Target, the inhibitor of sigma-G (Gin) protein from Bacillales: MTSIIDRMISINNYKNKVKWCVICDQGWVEILKEAKSNKLILCCSECESTWEHPNYVHNAEKASSTDELLVEPDDDEIKHWEKYIIER

Starting design, an 89-residue minibinder: GEEREELRRLIRYAREQIRQLERALASRKPFRMRIVRFPVEDDIPLYEVRVRPRRSGSMSDEEREFIRRVIRRVIRDLRRLIRYLERQL

The site on the target combines a helix bearing Ile4, Ile5, Arg7, Met8 and Ile11, a strand surface bearing Glu30, Leu32 and Glu48, and a loop running from Ser65 to Glu72. The binder lays its first helix against the target's helix, and its first strand forms backbone hydrogen bonds with the loop. All structures and binding effects here are computed estimates, untested by experiment. Each design is made from, and compared with, the best one so far, called the parent.

## Design 1: F66E

The F66E variant is predicted to be a much weaker binder than the parent. In the binder's second helix, Phe66 rests against target Ala35 and Lys36; with glutamate there, no reliable complex emerges. Although glutamate could in principle pair with the lysine, this spot seems to need the ring's nonpolar surface.

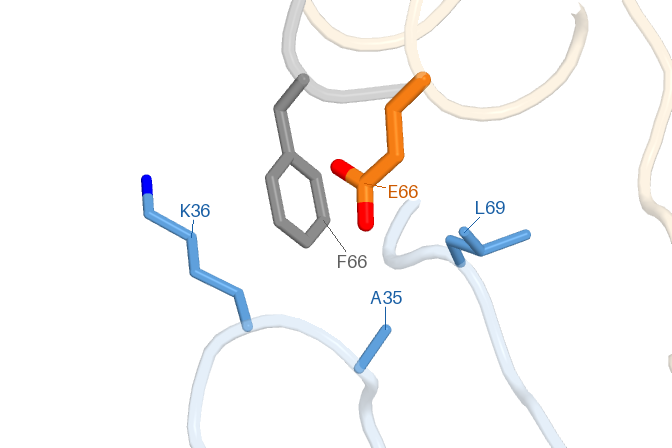
F66E beside target Ala35, Lys36 and Leu69, with the old side chain in gray, the new one in orange and target residues in blue. Throughout, dashed lines are the polar contacts of just the one model drawn; the text goes by what most predictions agree on, which may be fewer bonds.

## Design 2: R9I and R32L

With R9I and R32L, predicted affinity falls sharply. Binder Arg9, in the first helix, only grazes target Met8, whereas Arg32, in the first strand, forms a salt bridge with target Glu48 and lies against Asp67. The variant has no dependable binding mode. Removing a positive charge from this acidic patch is a plausible cause, though the edits are not separated.

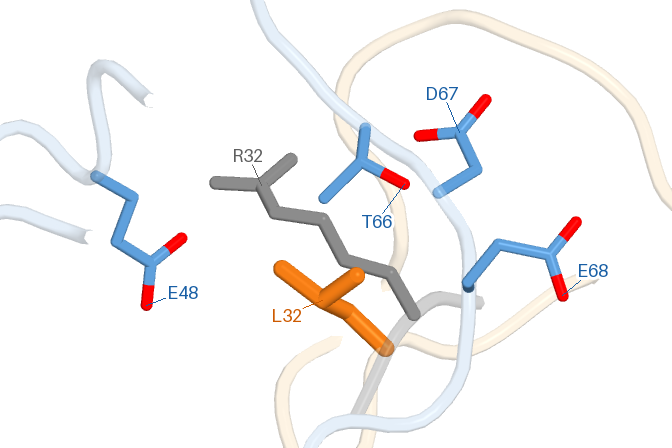
R32L near target Glu48, Thr66, Asp67 and Glu68.

## Design 3: E41R and S56G

Consider E41R with S56G: modeled affinity is greatly lowered. Binder Glu41, in the first strand, hydrogen-bonds to target Ser3, and the binder's loop residue Ser56 brushes Asp67. The variant finds no clear placement. Charge reversal may spoil the hydrogen bond, or glycine may loosen the loop, but such modest contacts do not readily explain so large a loss.

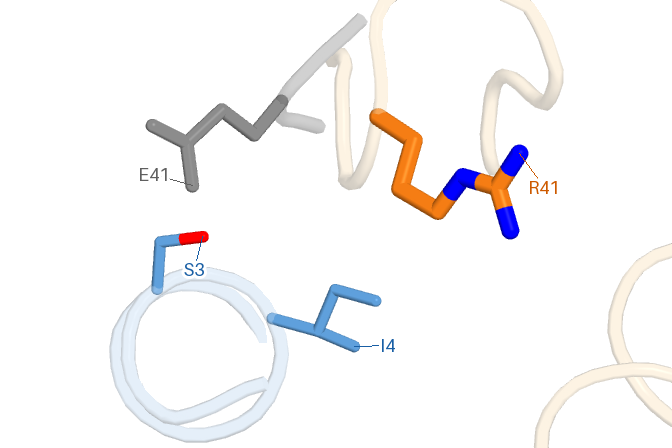
E41R near target Ser3 and Ile4.

## Design 4: E48R and R50K

For E48R with R50K, predicted binding improves. Both lie in the binder's second strand. Its Glu48 hardly reaches target Ile11, while the new Arg48 forms a salt bridge with target Glu30 and a hydrogen bond to the Asn13 backbone. Binder Lys50 pairs with target Glu46, replacing the bonds Arg50 makes to target Glu48 and the Ser45 backbone.

Nearby, binder Arg34 and Val36 pick up target Leu70 and Lys15, respectively, while Arg52 loses its bridge to target Glu48. Turning an acid into a base beside Glu30 makes chemical sense, but the gain belongs to the pair. Both edits carry forward in the new parent.

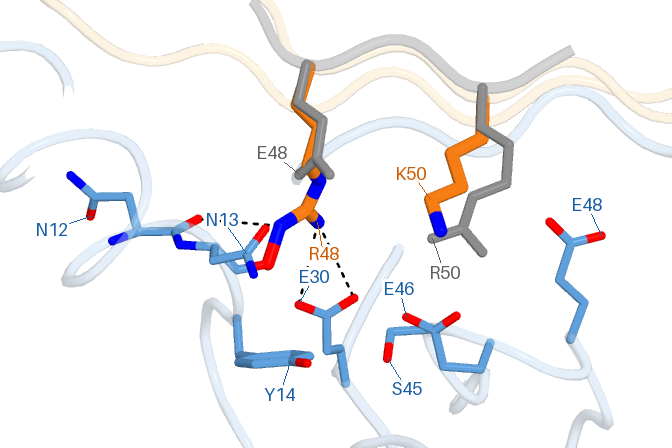
E48R and R50K among target Asn13, Glu30, Ser45, Glu46 and Glu48.

## Design 5: R34D

The predicted outcome of R34D is a large loss of affinity. From the binder's first strand, Arg34 lies against target Leu32, Ser45 and Leu70, hydrogen-bonds to the Cys44 and Ser45 backbones, and forms a salt bridge with Glu48. Aspartate yields no credible complex, probably because it is short, cannot donate those bonds and faces a like charge.

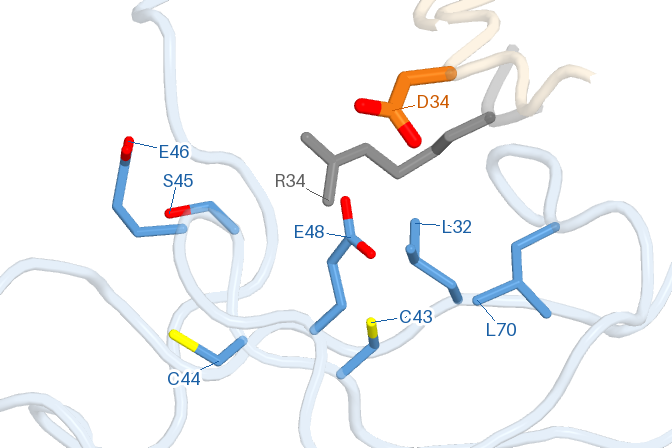
R34D among target Leu32, Cys44, Ser45, Glu48 and Leu70.

## Design 6: I35H

The binder is changed by I35H, and severe impairment of binding is predicted. Its Ile35 sits against target Leu69 and pairs, backbone to backbone, with Leu70 and Glu72. The histidine variant does not dock convincingly. Isoleucine is nonpolar and favors strands, so a polar ring may disturb both the packing and the pairing.

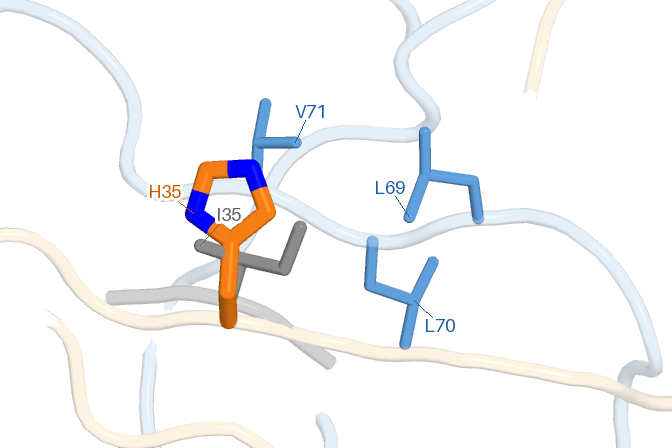
I35H beside target Leu69, Leu70 and Val71.

## Design 7: M33R

The M33R variant is expected to bind far more weakly than the parent. On the same face of the binder's strand, Met33 also touches target Leu69 and shares a backbone hydrogen bond with Leu70. Arginine leaves the complex poorly defined. Acidic as the target's loop is, a bulky charged group appears unwelcome against this leucine.

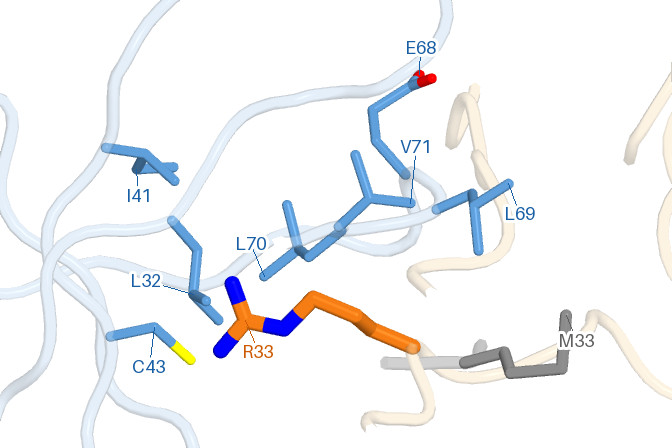
M33R near target Glu68, Leu69, Leu70 and Val71.

## Design 8: R48H

With R48H, computed affinity decreases relative to the parent. Binder Arg48 reaches target Glu30 and the Asn13 backbone, but the shorter, mostly neutral histidine holds no lasting contact. The binder also loses the backbone bond from Ile35 to target Glu72 and the contact of Val36 with Lys15. Its Arg52 and Arg55 gain salt bridges to target Glu48, evidently without making up the difference.

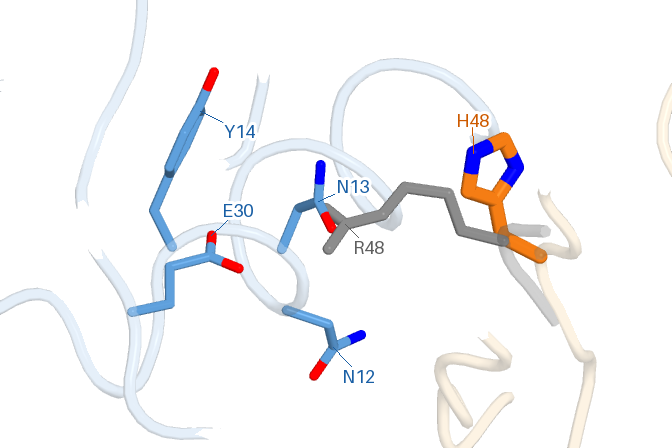
R48H near target Asn12, Asn13, Tyr14 and Glu30.

## Design 9: Y13D and E63A

Consider Y13D with E63A: predicted affinity is much reduced. In this parent, Tyr13 of the binder's first helix has no persistent target contact, and Glu63 of its second helix sits near the like-charged target Glu68. The variant has no trustworthy bound arrangement. The contacts do not explain this, since alanine should relieve repulsion. Aspartate may destabilize the first helix, but neither edit is tested alone.

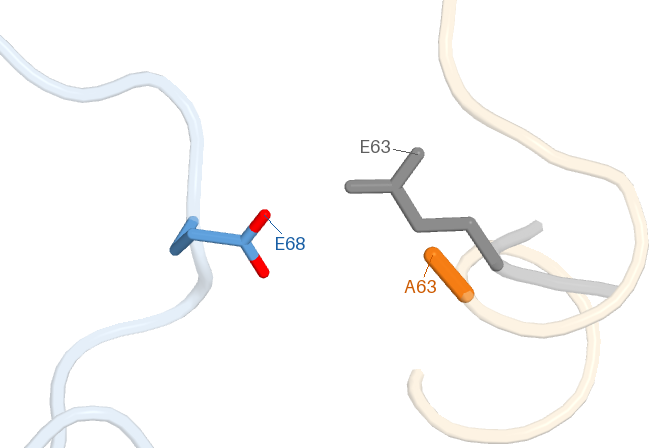
E63A near target Glu68.

## Design 10: M33Y

For M33Y, predicted binding deteriorates badly. Binder Met33 supplies a flexible contact with target Leu69 beside the backbone bond to Leu70, and tyrosine gives no settled complex. Taken with the arginine result, this suggests that the position has little room for large side chains with polar ends.

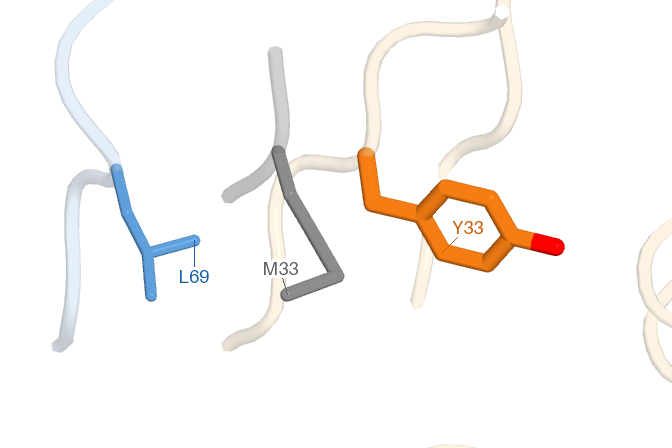
M33Y beside target Leu69.

## Design 11: R48G

The expected outcome of R48G is a loss of affinity. Glycine gives up the binder's links to target Glu30 and the Asn13 backbone. Binder Leu7, Val36 and Ile67 also lose touch with target Met1, Lys15 and Leu69, respectively. Since histidine and glycine both fall short, arginine's reach and charge probably contribute in their own right.

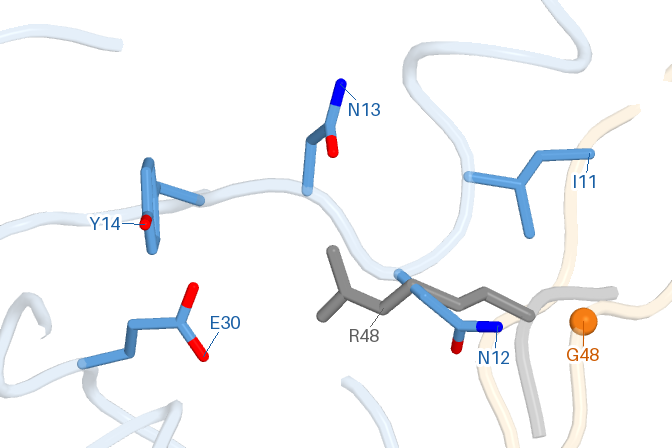
R48G near target Ile11, Asn13 and Glu30.

## Design 12: R32N

The binder is changed by R32N, and the modeled effect on binding is a major impairment. Its Arg32 bridges to target Glu48 and lies along Asp67; with asparagine, no reliable docking is found. This single edit shows that the position matters, and suggests that polarity cannot substitute for a long, positive side chain.

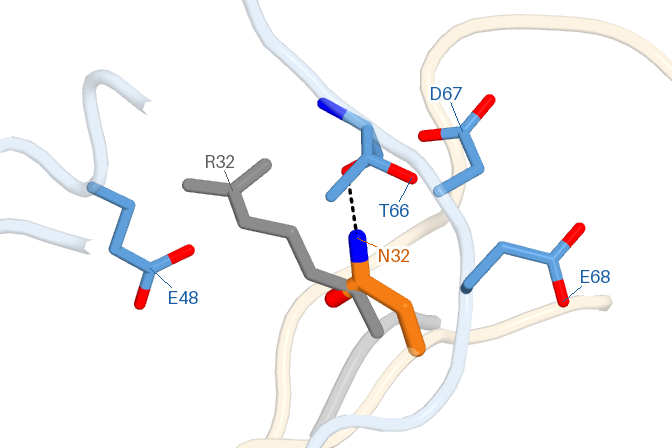
R32N near target Glu48, Thr66, Asp67 and Glu68.

## Design 13: E6R and R54N

The E6R and R54N variant is a far weaker binder than the parent in the prediction. Binder Glu6, in the first helix, just skims target Ile5, while Arg54, in a loop, rests on target Asp67 and hydrogen-bonds to its backbone. The variant's placement is uncertain. Losing arginine beside the acidic loop may be responsible, but so may the charge reversal in the helix.

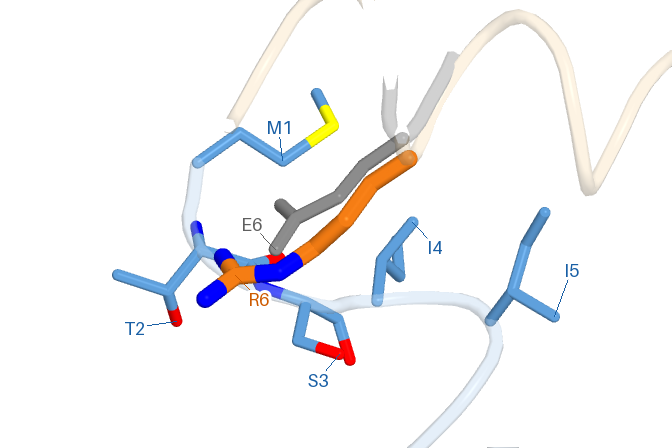
E6R near target Met1, Ser3, Ile4 and Ile5.

## Design 14: V36Q

With V36Q, predicted affinity increases greatly. In the binder's first strand, Val36 touches target Lys15 and Glu72. Glutamine instead hydrogen-bonds to target Glu30 and lies against Leu32. Its length and amide seem well matched to an acid that has a nonpolar neighbor.

Around it, binder Arg34 gains packing against target Glu48, Arg37 against Glu72, and Arg48 adds a hydrogen bond to the Ile11 backbone. V36Q joins E48R and R50K in the new parent.

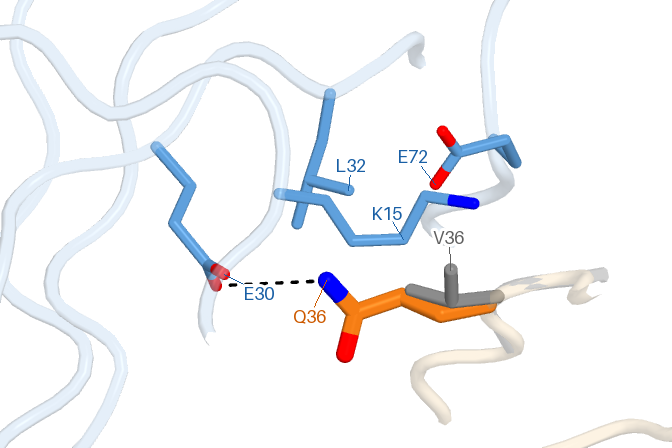
V36Q among target Lys15, Glu30, Leu32 and Glu72.

## Design 15: V70I

Consider V70I: predicted affinity is neither appreciably raised nor lowered. Valine and isoleucine both reach target Leu69 from the binder's second helix. The extra carbon seems to fit without adding anything useful, and the parent stays.

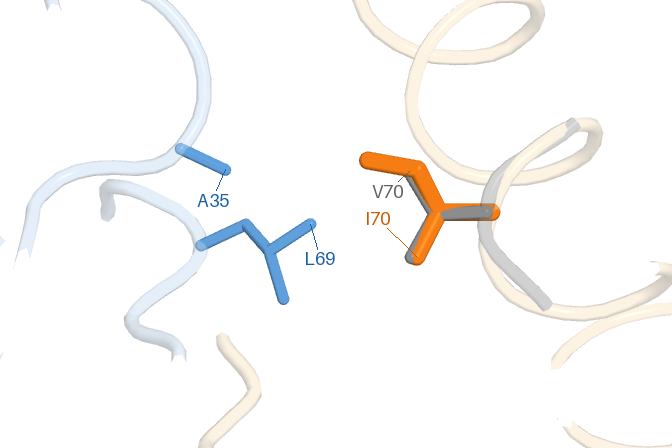
V70I beside target Ala35 and Leu69.

## Design 16: L10F and Y13F

For L10F with Y13F, modeled binding remains about the same. In the binder's first helix, Phe10 extends the leucine's contact with target Met8 to Ile9 and Ile11, and Phe13 meets Ile11 just as tyrosine does. Binder Val40 and Leu85 gain contact with target Met8, while Arg34 loses its packing against target Glu48. The broader nonpolar contact brings no net benefit, so neither edit is kept.

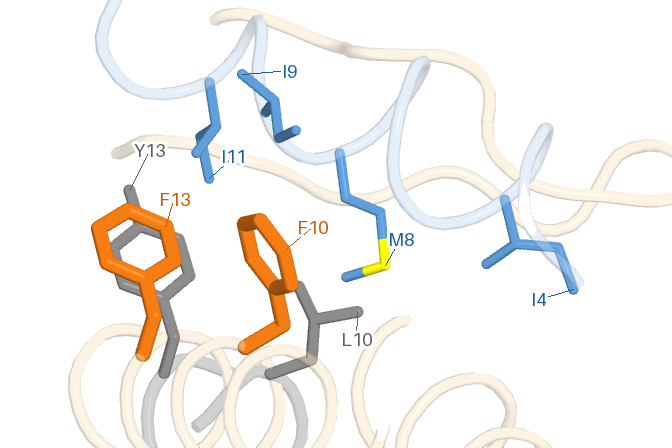
L10F and Y13F beside target Met8, Ile9 and Ile11.

## Design 17: Q36M and L46M

The predicted outcome of Q36M with L46M is a loss of affinity. Binder Met36 touches target Lys15, Leu32 and Glu72 but lacks glutamine's hydrogen bond to Glu30. In the binder's second strand, Met46 adds target Met8 to the leucine's contact with Ile11, and binder Arg37 comes away from target Glu72. The missing hydrogen bond is the likelier cause, given the valine comparison, although L46M may contribute.

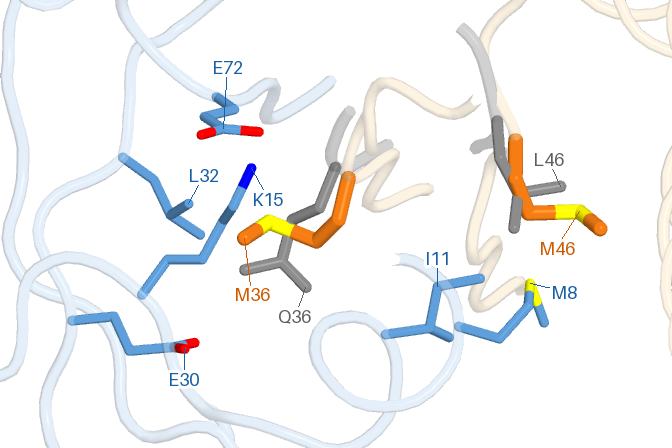
Q36M and L46M among target Met8, Ile11, Lys15, Glu30, Leu32 and Glu72.

## Design 18: L10F and M33V

The binder is changed by L10F and M33V, with essentially no net effect on predicted binding. Its Phe10 reaches target Ile9 as well as Met8, and Val33 preserves methionine's contact with Leu69 and backbone bond to Leu70. Binder Val40 and Leu85 again meet target Met8, and Arg48 settles against Ile11. At least in this pairing, position 33 accepts a small, nonpolar, strand-favoring residue. The parent is retained.

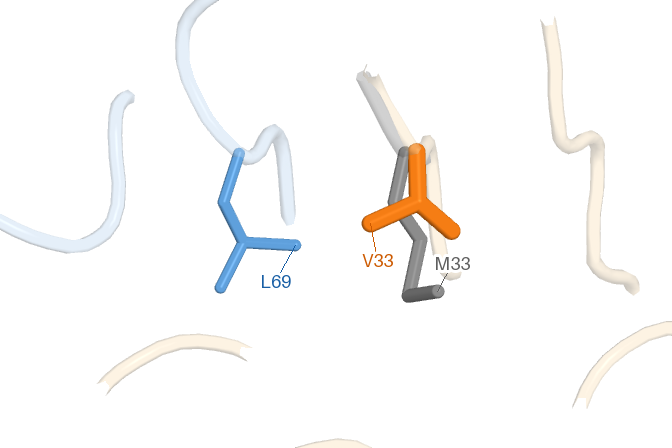
M33V beside target Leu69.

## The resulting binder

Design 14 is the best overall, carrying V36Q, E48R and R50K. It is predicted to bind far better than the starting design, with a confidently modeled interface.

Final sequence: GEEREELRRLIRYAREQIRQLERALASRKPFRMRIQRFPVEDDIPLYRVKVRPRRSGSMSDEEREFIRRVIRRVIRDLRRLIRYLERQL

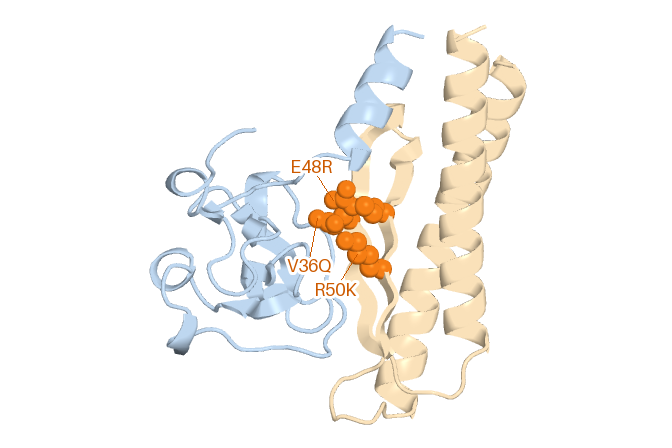
The whole final complex, with the target in pale blue, the binder in pale orange and the side chains that differ from the start as orange spheres.

## What this target wants

The predictions favor a binder whose first strand pairs with the backbone of target Leu70 and Glu72. Target Leu69 needs nonpolar partners: binder Met33 or Val33, Ile35, and Val70 or Ile70. Binder Phe66 is best kept against target Ala35 and Lys36.

The acidic surface calls for long hydrogen-bond donors. Binder Arg32 and Arg34 engage target Glu48, and Gln36, the clearest single gain, bonds to target Glu30. Binder Arg48 outperforms histidine and glycine, and in the final model it bonds to the backbones of target Ile11 and Asn13. Lys50 reaches the backbone of target Ser45, though its separate value is unknown.

The predictions argue against short or uncharged replacements for these arginines, large polar residues facing target Leu69, and nonpolar residues at binder position 36. Extra aromatic surface against the target's helix is tolerated but earns no predicted gain.